The target is an integron gene cassette protein from Lysobacter. Its site combines helices, strands and loops, with hydrophobic side chains lying among polar and charged ones. The binder is a nanobody (VHH). All structures and binding outcomes here are computational estimates, and none has been measured.

Target sequence: MNLRTAALTLLFVTGAAGAEAPAKVAADSYGLSKEQAVEVCKPRGEHEYLARLVCPDSEHATFERSGNFGERTPLPDDLSDDATNRLIEDMMGYKALQPGEADYHIVDGYEVACGETKIRVYLDMYHCDAPRPTRAPAGFSIIN

Starting nanobody: EVQLVESGGGLVQAGGSLRLSCVASGIDIGIYAMAWYRQPPGNERDWVATILISGIRYADSVKGRFTVSRDNAKNTLYLQMNSLEPEDTATYYCWDFYHQIWGQGTLVTVSS

Predicted complex (target, then binder):
Amino acid sequence: MNLRTAALTLLFVTGAAGAEAPAKVAADSYGLSKEQAVEVCKPRGEHEYLARLVCPDSEHATFERSGNFGERTPLPDDLSDDATNRLIEDMMGYKALQPGEADYHIVDGYEVACGETKIRVYLDMYHCDAPRPTRAPAGFSIIN
Amino acid sequence: EVQLVESGGGLVQAGGSLRLSCVASGIDIGIYAMAWYRQPPGNERDWVATILISGIRYADSVKGRFTVSRDNAKNTLYLQMNSLEPEDTATYYCWDFYHQIWGQGTLVTVSS
């Protein structure tokens, strides 16, 4: 989320009832929604990121894979079988996205626990051309 | 440690039905993306279907005839094949995207 998006949130909180509210700035759900999945490289990158998360009580977070949550971006209805098969083969081989490539890849979910509290963290493991992420989802801190 | 074992293949007449099973061990099949592929004799492996938590996608050649399902209590993925055609003759494999493993395959032969 860029700084301009964060700055606009405060201006719209007091909109009048009964009128259409001003367009709301998207809530910051980094790592807590499929659309804002944490971008990492391969399964090792998922585990490396999750292992750096720290609970509010300064305890280590624990984590367990909870599943796949579908495509990052909806697959076009008119995608050919050949194009679909190439996408699947790319995912099977952990082939990372190239810059500018549309992200139709599977998003993984992990249940991340702080004691009895569990939060699902979403990860997209097909991003290998950027530095490892240093930002934690809300509710956690992170060791960098 | 992760293993996938396909079964349920055999000889069936065109127009018939068959249900394949993929039994998993070492993983909870309900939380991983899985796929069915098939390899016709002498040909490349073709995608058949993919199952995600969010839904299932089918290759055009099998839409309306094949159905993927799973039984999490039995840790088993199914492929129900109806209205079989000779072109469906192949060894069928299940695949686990995360661990990158195949099963050993089960042969389906559809006679005319």

Residues are numbered sequentially along each chain, not by an antibody scheme. At the start, the binder's CDR1 lies against the target strand around R65 and N68, CDR2 reaches N68, E71 and I106, and CDR3 spans from P43 to M92. The framework also takes part, with binder Y37, W47 and W102 resting on the target helix that carries I88 and M92.

The first step is Y98W in CDR3. The binder's tyrosine sits against target P43, R65 and M125 and hydrogen-bonds to H47, Y110 and, through its backbone, Y94. With this change, the binder ends up binding worse in the prediction. The variant cannot be placed reliably on the target. Tryptophan is bulkier and has no hydroxyl, so it probably suits these polar partners less well.

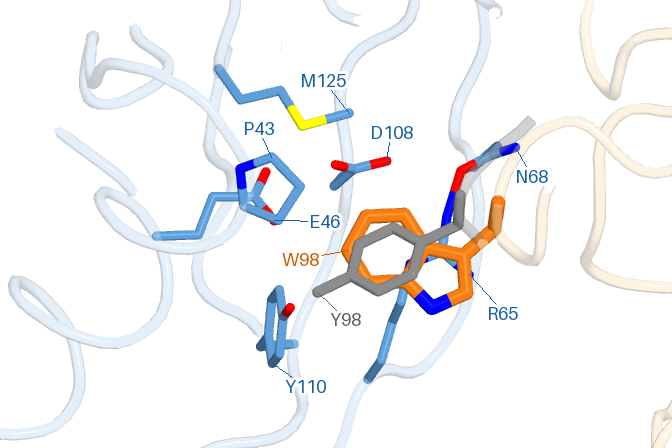
Y98W among target P43, R65, Y110 and M125, with the old side chain in gray, the new one in orange and target residues in blue. Only one of the repeated predictions is pictured each time, with dashes for its possible hydrogen bonds; the text counts only contacts that most of the models share.

Again from the starting design, Y32H replaces a CDR1 tyrosine that leans on target R65. The change seems to diminish predicted affinity. Histidine only grazes R65 and N68, and the backbones of binder I31 and I53 lose their hydrogen bonds to those two residues. The smaller ring likely gives up packing without supplying another attraction.

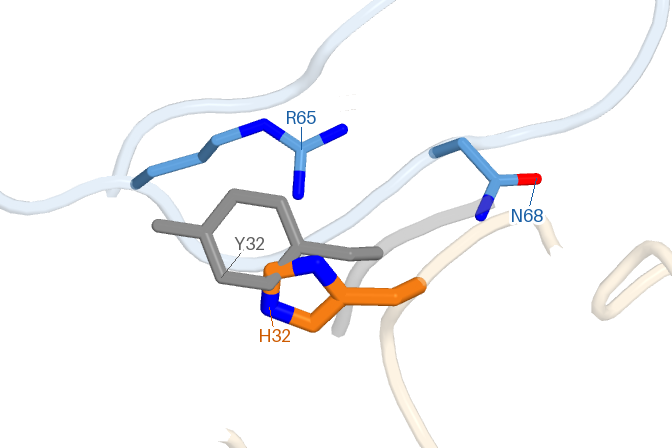
Y32H beside target R65 and N68.

The next step combines A33S in CDR1 with L52N and A59R in CDR2. Binder A33 is in marginal contact with target N68 and I106, L52 rests on I106, and A59 just reaches D81. In the model, this variant looks like a far better binder than the starting design, and all three changes are carried forward. S33 hydrogen-bonds to N68 and packs against I106, N52 hydrogen-bonds to target E71, and R59 still only brushes D81. Binder F97 also gains contact with I106. The new polar pairings plausibly help, but the gain cannot be assigned to any one change.

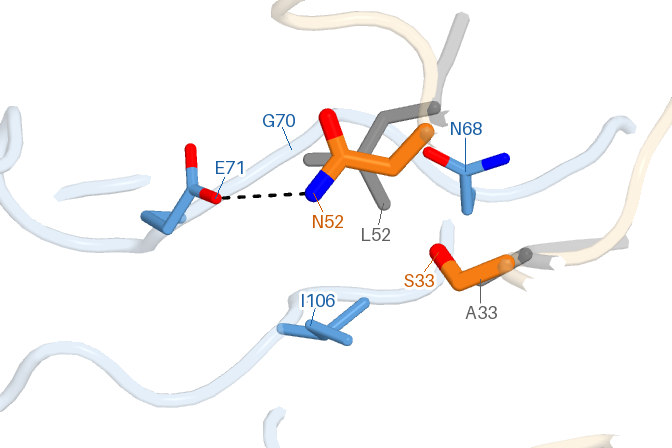
L52N and A33S with target N68, G70, E71 and I106.

On that background come Y32F, N52I and S54P. Binder Y32 lies against target R65, while N52 and S54 in CDR2 both hydrogen-bond to target E71. Against the target, this set makes for a far worse predicted binder, with no dependable bound structure. Neither isoleucine nor proline can donate a side-chain hydrogen bond to E71, and proline may also distort the loop, though the effects cannot be separated.

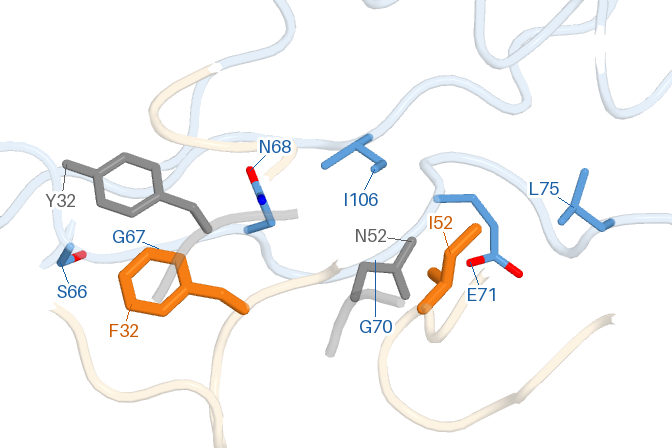
N52I and Y32F near target S66, N68, E71 and I106.

F97L alters a CDR3 phenylalanine that nestles against target I88, M91 and I106 and makes a backbone hydrogen bond to Y126. The binder ends up with far worse computed binding, and its position on the target is uncertain. Leucine keeps the hydrophobic character but probably covers too little of this patch.

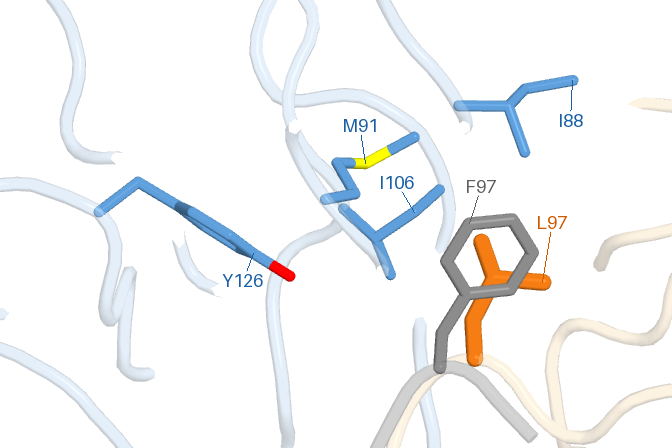
F97L with target I88, M91, I106 and Y126.

R59I replaces the CDR2 arginine at the fringe of target D81. It seems to diminish predicted affinity sharply. Isoleucine does pack against D81, but binder W47 loses its contact there, and N52 and S54 lose their hydrogen bonds to target E71. A positive charge near this acidic surface may matter more than the light contact suggests.

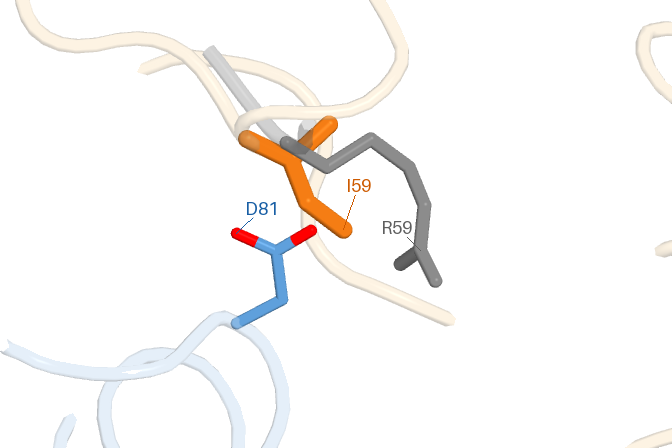
R59I next to target D81.

S33D, N52M and I53A are then made together. Binder S33 bonds to target N68 and touches I106, N52 bonds to E71, and I53 lies on N68 and F69 with a backbone hydrogen bond to N68. The modelled variant looks like a far worse binder than the best design so far. D33 contacts N68 and I106, bonding to N68 through its backbone, M52 trades the E71 bond for packing on I106, and A53 retains only F69. Losing the E71 bond and shrinking residue 53 could both contribute, as could a charge placed beside hydrophobic I106.

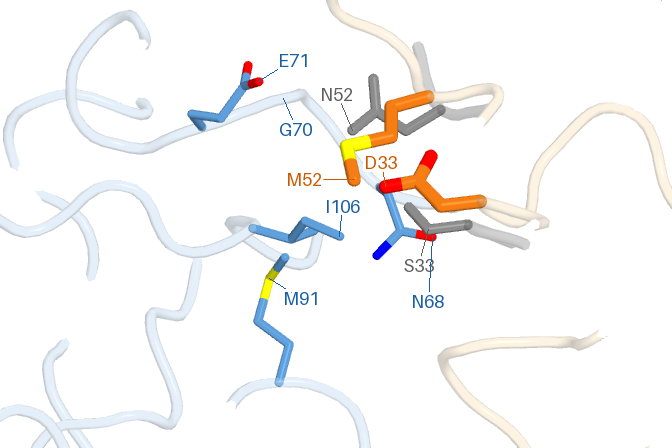
S33D and N52M with target N68, E71, M91 and I106.

R59W puts a large aromatic group in place of the binder arginine that skims target D81. Against the target, it is predicted to make for a far worse binder. No trustworthy complex emerges. Like isoleucine, tryptophan removes the positive charge, which fits an electrostatic role for R59.

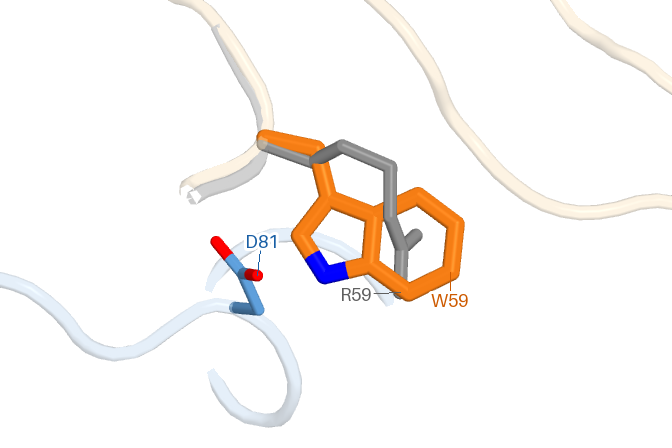
R59W, laid onto the earlier design's pose, beside target D81.

F97M offers a flexible side chain where the binder's ring meets target I88, M91 and I106. As for this change, the binder ends up binding far worse in the calculation, and its contacts cannot be assigned with confidence. Taken with leucine, the result suggests that hydrophobicity alone does not substitute for a flat, rigid ring.

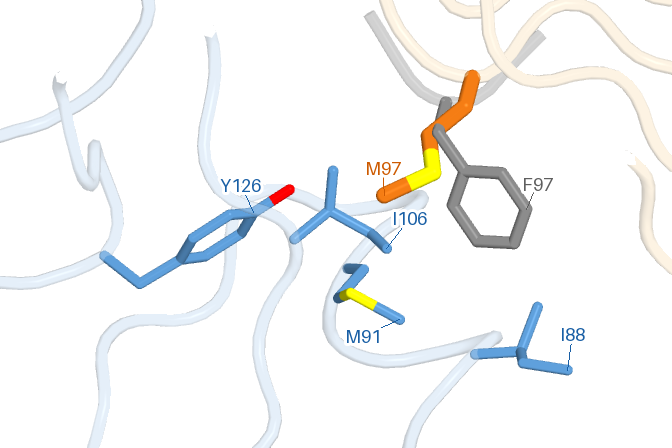
F97M among target I88, M91, I106 and Y126.

F97Y keeps that ring, which faces the same three target residues, and adds a hydroxyl. It seems to diminish modelled affinity greatly, leaving no well-defined binding mode. The hydroxyl may crowd the nonpolar patch or be buried without a partner.

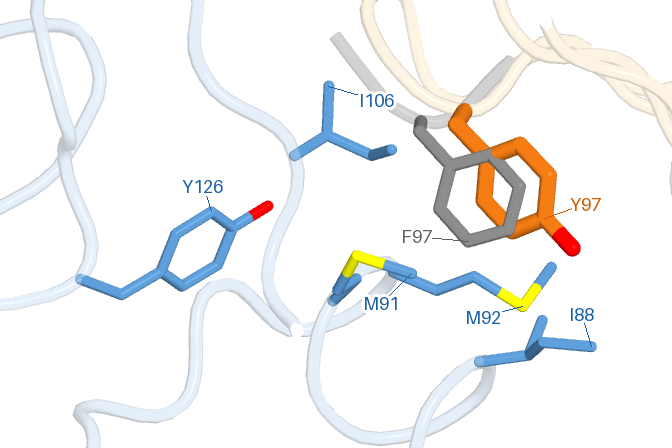
F97Y with target I88, M91, M92, I106 and Y126.

Another step joins N52Y and S54Q with F97I, changing both the binder's hydrogen-bond donors to target E71 and its ring on I88, M91 and I106. By prediction, the variant looks like a far worse binder than the best design so far. Its placement is unresolved. The other substitutions at 97 make F97I a suspect, but the larger CDR2 side chains may also fit poorly.

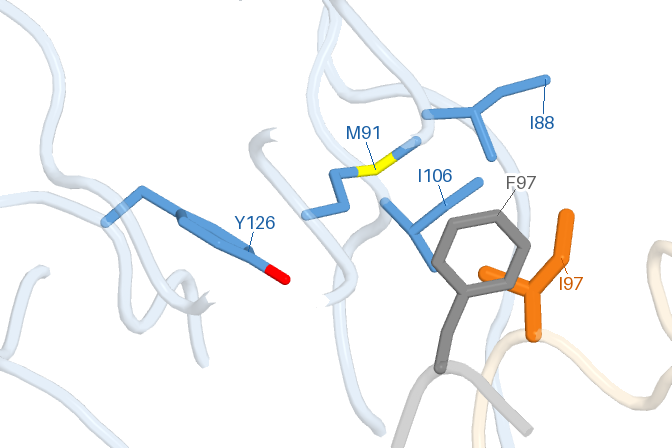
F97I near target I88, M91, I106 and Y126.

Y98K changes the CDR3 tyrosine, which in the current design touches target P43, R65, D108 and M125 and hydrogen-bonds to E46 and Y110. Against the target, it makes for a far worse binder in the model, without a credible bound arrangement. Although acidic residues are close by, lysine lacks the ring's packing surface and may be repelled by R65.

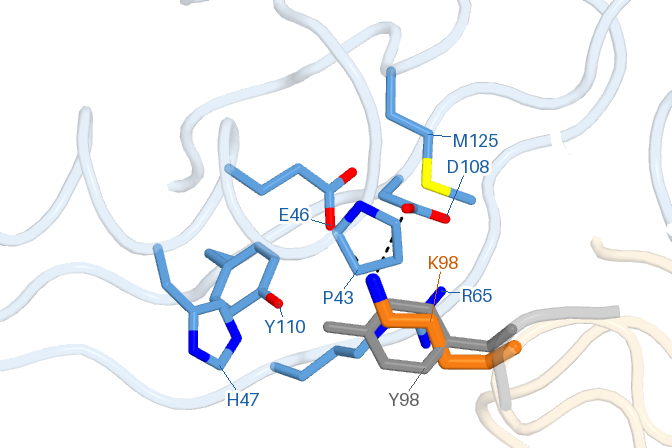
Y98K amid target P43, E46, R65, D108, Y110 and M125.

Y32D puts a small acidic residue where the CDR1 tyrosine rests on target R65. Here the binder ends up with better predicted binding, and the change is kept. D32 forms a salt bridge with R65. Nearby, binder I31 gains packing on R65 and S66 but loses its backbone bond to R65, and S33 exchanges its hydrogen bond to N68 for packing. Charge pairing probably repays the loss of the tyrosine ring in a way that histidine cannot.

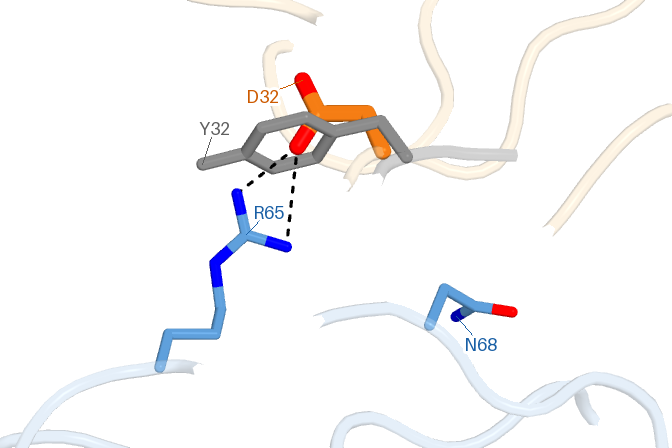
Y32D beside target R65 and N68.

With D32 in place, I53Y changes a CDR2 residue that lies along target G67, N68 and F69 and shares a backbone hydrogen bond with N68. It seems to enhance computed affinity and is carried forward too. Y53 still contacts N68 and F69 and bonds to N68 through its backbone, while binder I31 gains a backbone hydrogen bond to N68. The broader side chain may seat the loops better on the strand, although its own contacts do not clearly explain the gain.

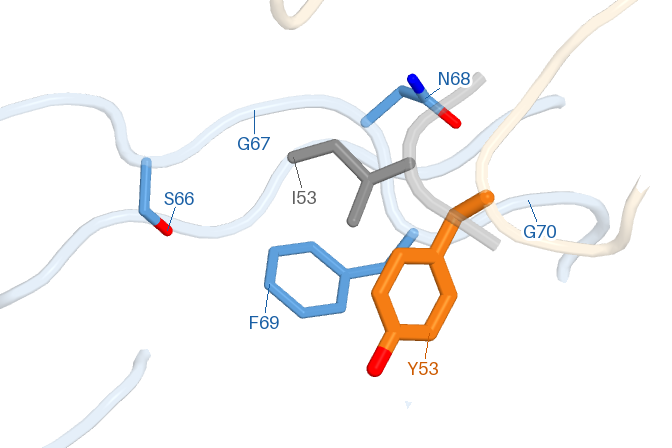
I53Y along target S66, G67, N68, F69 and G70.

Y98S trims the binder tyrosine that now lies against target P43, R65, D108 and M125 and bonds to H47 and Y110. In the prediction, the Y98S variant looks like a far worse binder than the best design so far. Serine instead touches G67 and hydrogen-bonds to R65 and N68, while binder I31 loses its packing on S66 and G67 and its backbone pairing with N68. The new bonds apparently cannot make up for the ring's reach and the disturbance to CDR1.

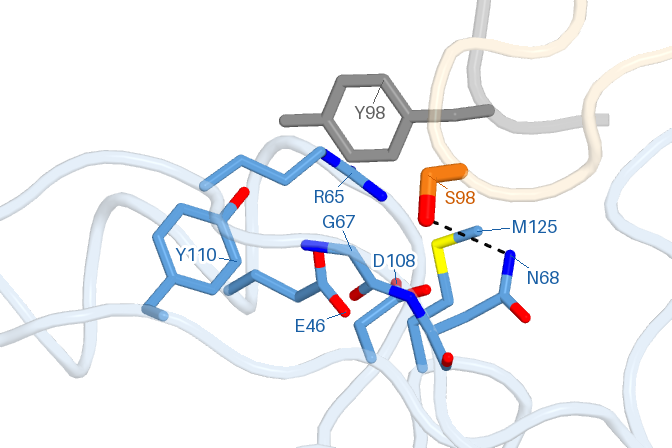
Y98S with target R65, G67, N68, D108, Y110 and M125.

N52Q, S54T and Y98E are tried as a group. Binder N52 and S54 bond to target E71, and Y98 sits among P43, R65, D108 and M125, bonded to H47 and Y110. Against the target, these changes make for a far worse predicted binder, and no reliable pose is found. Glutamate removes the ring and may put like charge near D108, while even conservative CDR2 changes could misalign the E71 bonds. Their individual shares are unknown.

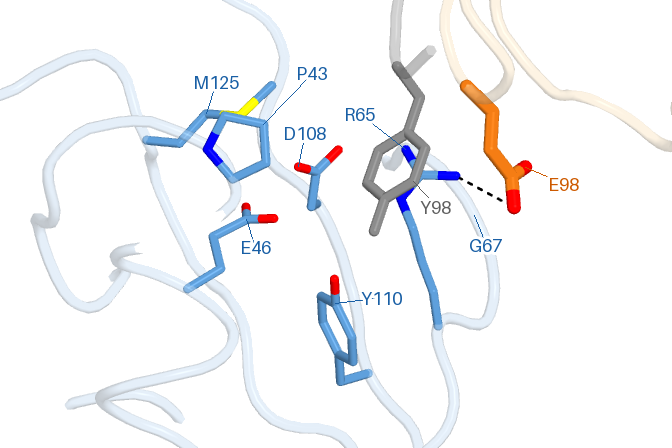
Y98E near target P43, E46, R65, D108, Y110 and M125.

The best design overall carries Y32D, A33S, L52N, I53Y and A59R. It is predicted to bind far better than the starting nanobody, and its interface is modelled with confidence.

Final nanobody: EVQLVESGGGLVQAGGSLRLSCVASGIDIGIDSMAWYRQPPGNERDWVATINYSGIRYRDSVKGRFTVSRDNAKNTLYLQMNSLEPEDTATYYCWDFYHQIWGQGTLVTVSS

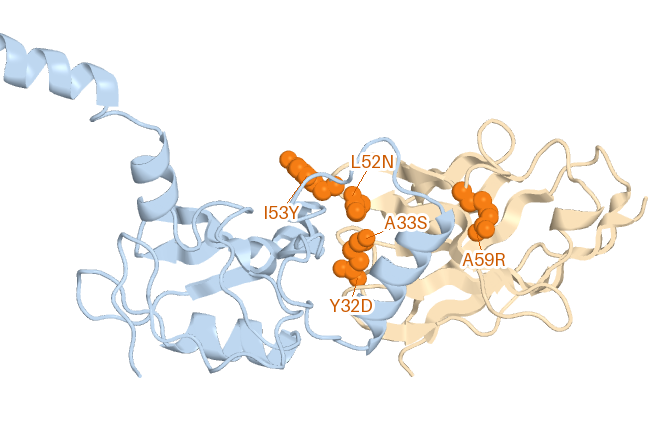
The whole final complex, with the target in pale blue, the binder in pale orange and the side chains that differ from the start as orange spheres.

The predictions favor a binder anchored by two CDR3 aromatics: phenylalanine at 97 on target I88, M91 and I106, and tyrosine at 98, packing against P43, R65 and M125 while bonding to H47 and Y110. Binder Y37, W47, W95 and W102 cover the neighboring target helix, though no step tests them.

Around this core, the favored side chains complement the target's polar surface. These are aspartate at 32 for R65, short hydrogen-bond donors at 52 and 54 for E71, and arginine at 59, which forms a salt bridge with D81 in the final model. Tyrosine at 53 suits N68 and F69, and serine at 33 fits beside I106, although the evidence at 33, 52 and 54 comes only from combined changes. The predictions argue against replacing either CDR3 anchor, even with another aromatic, against hydrophobic residues at 59, and against combinations that give up the hydrogen bonds to E71.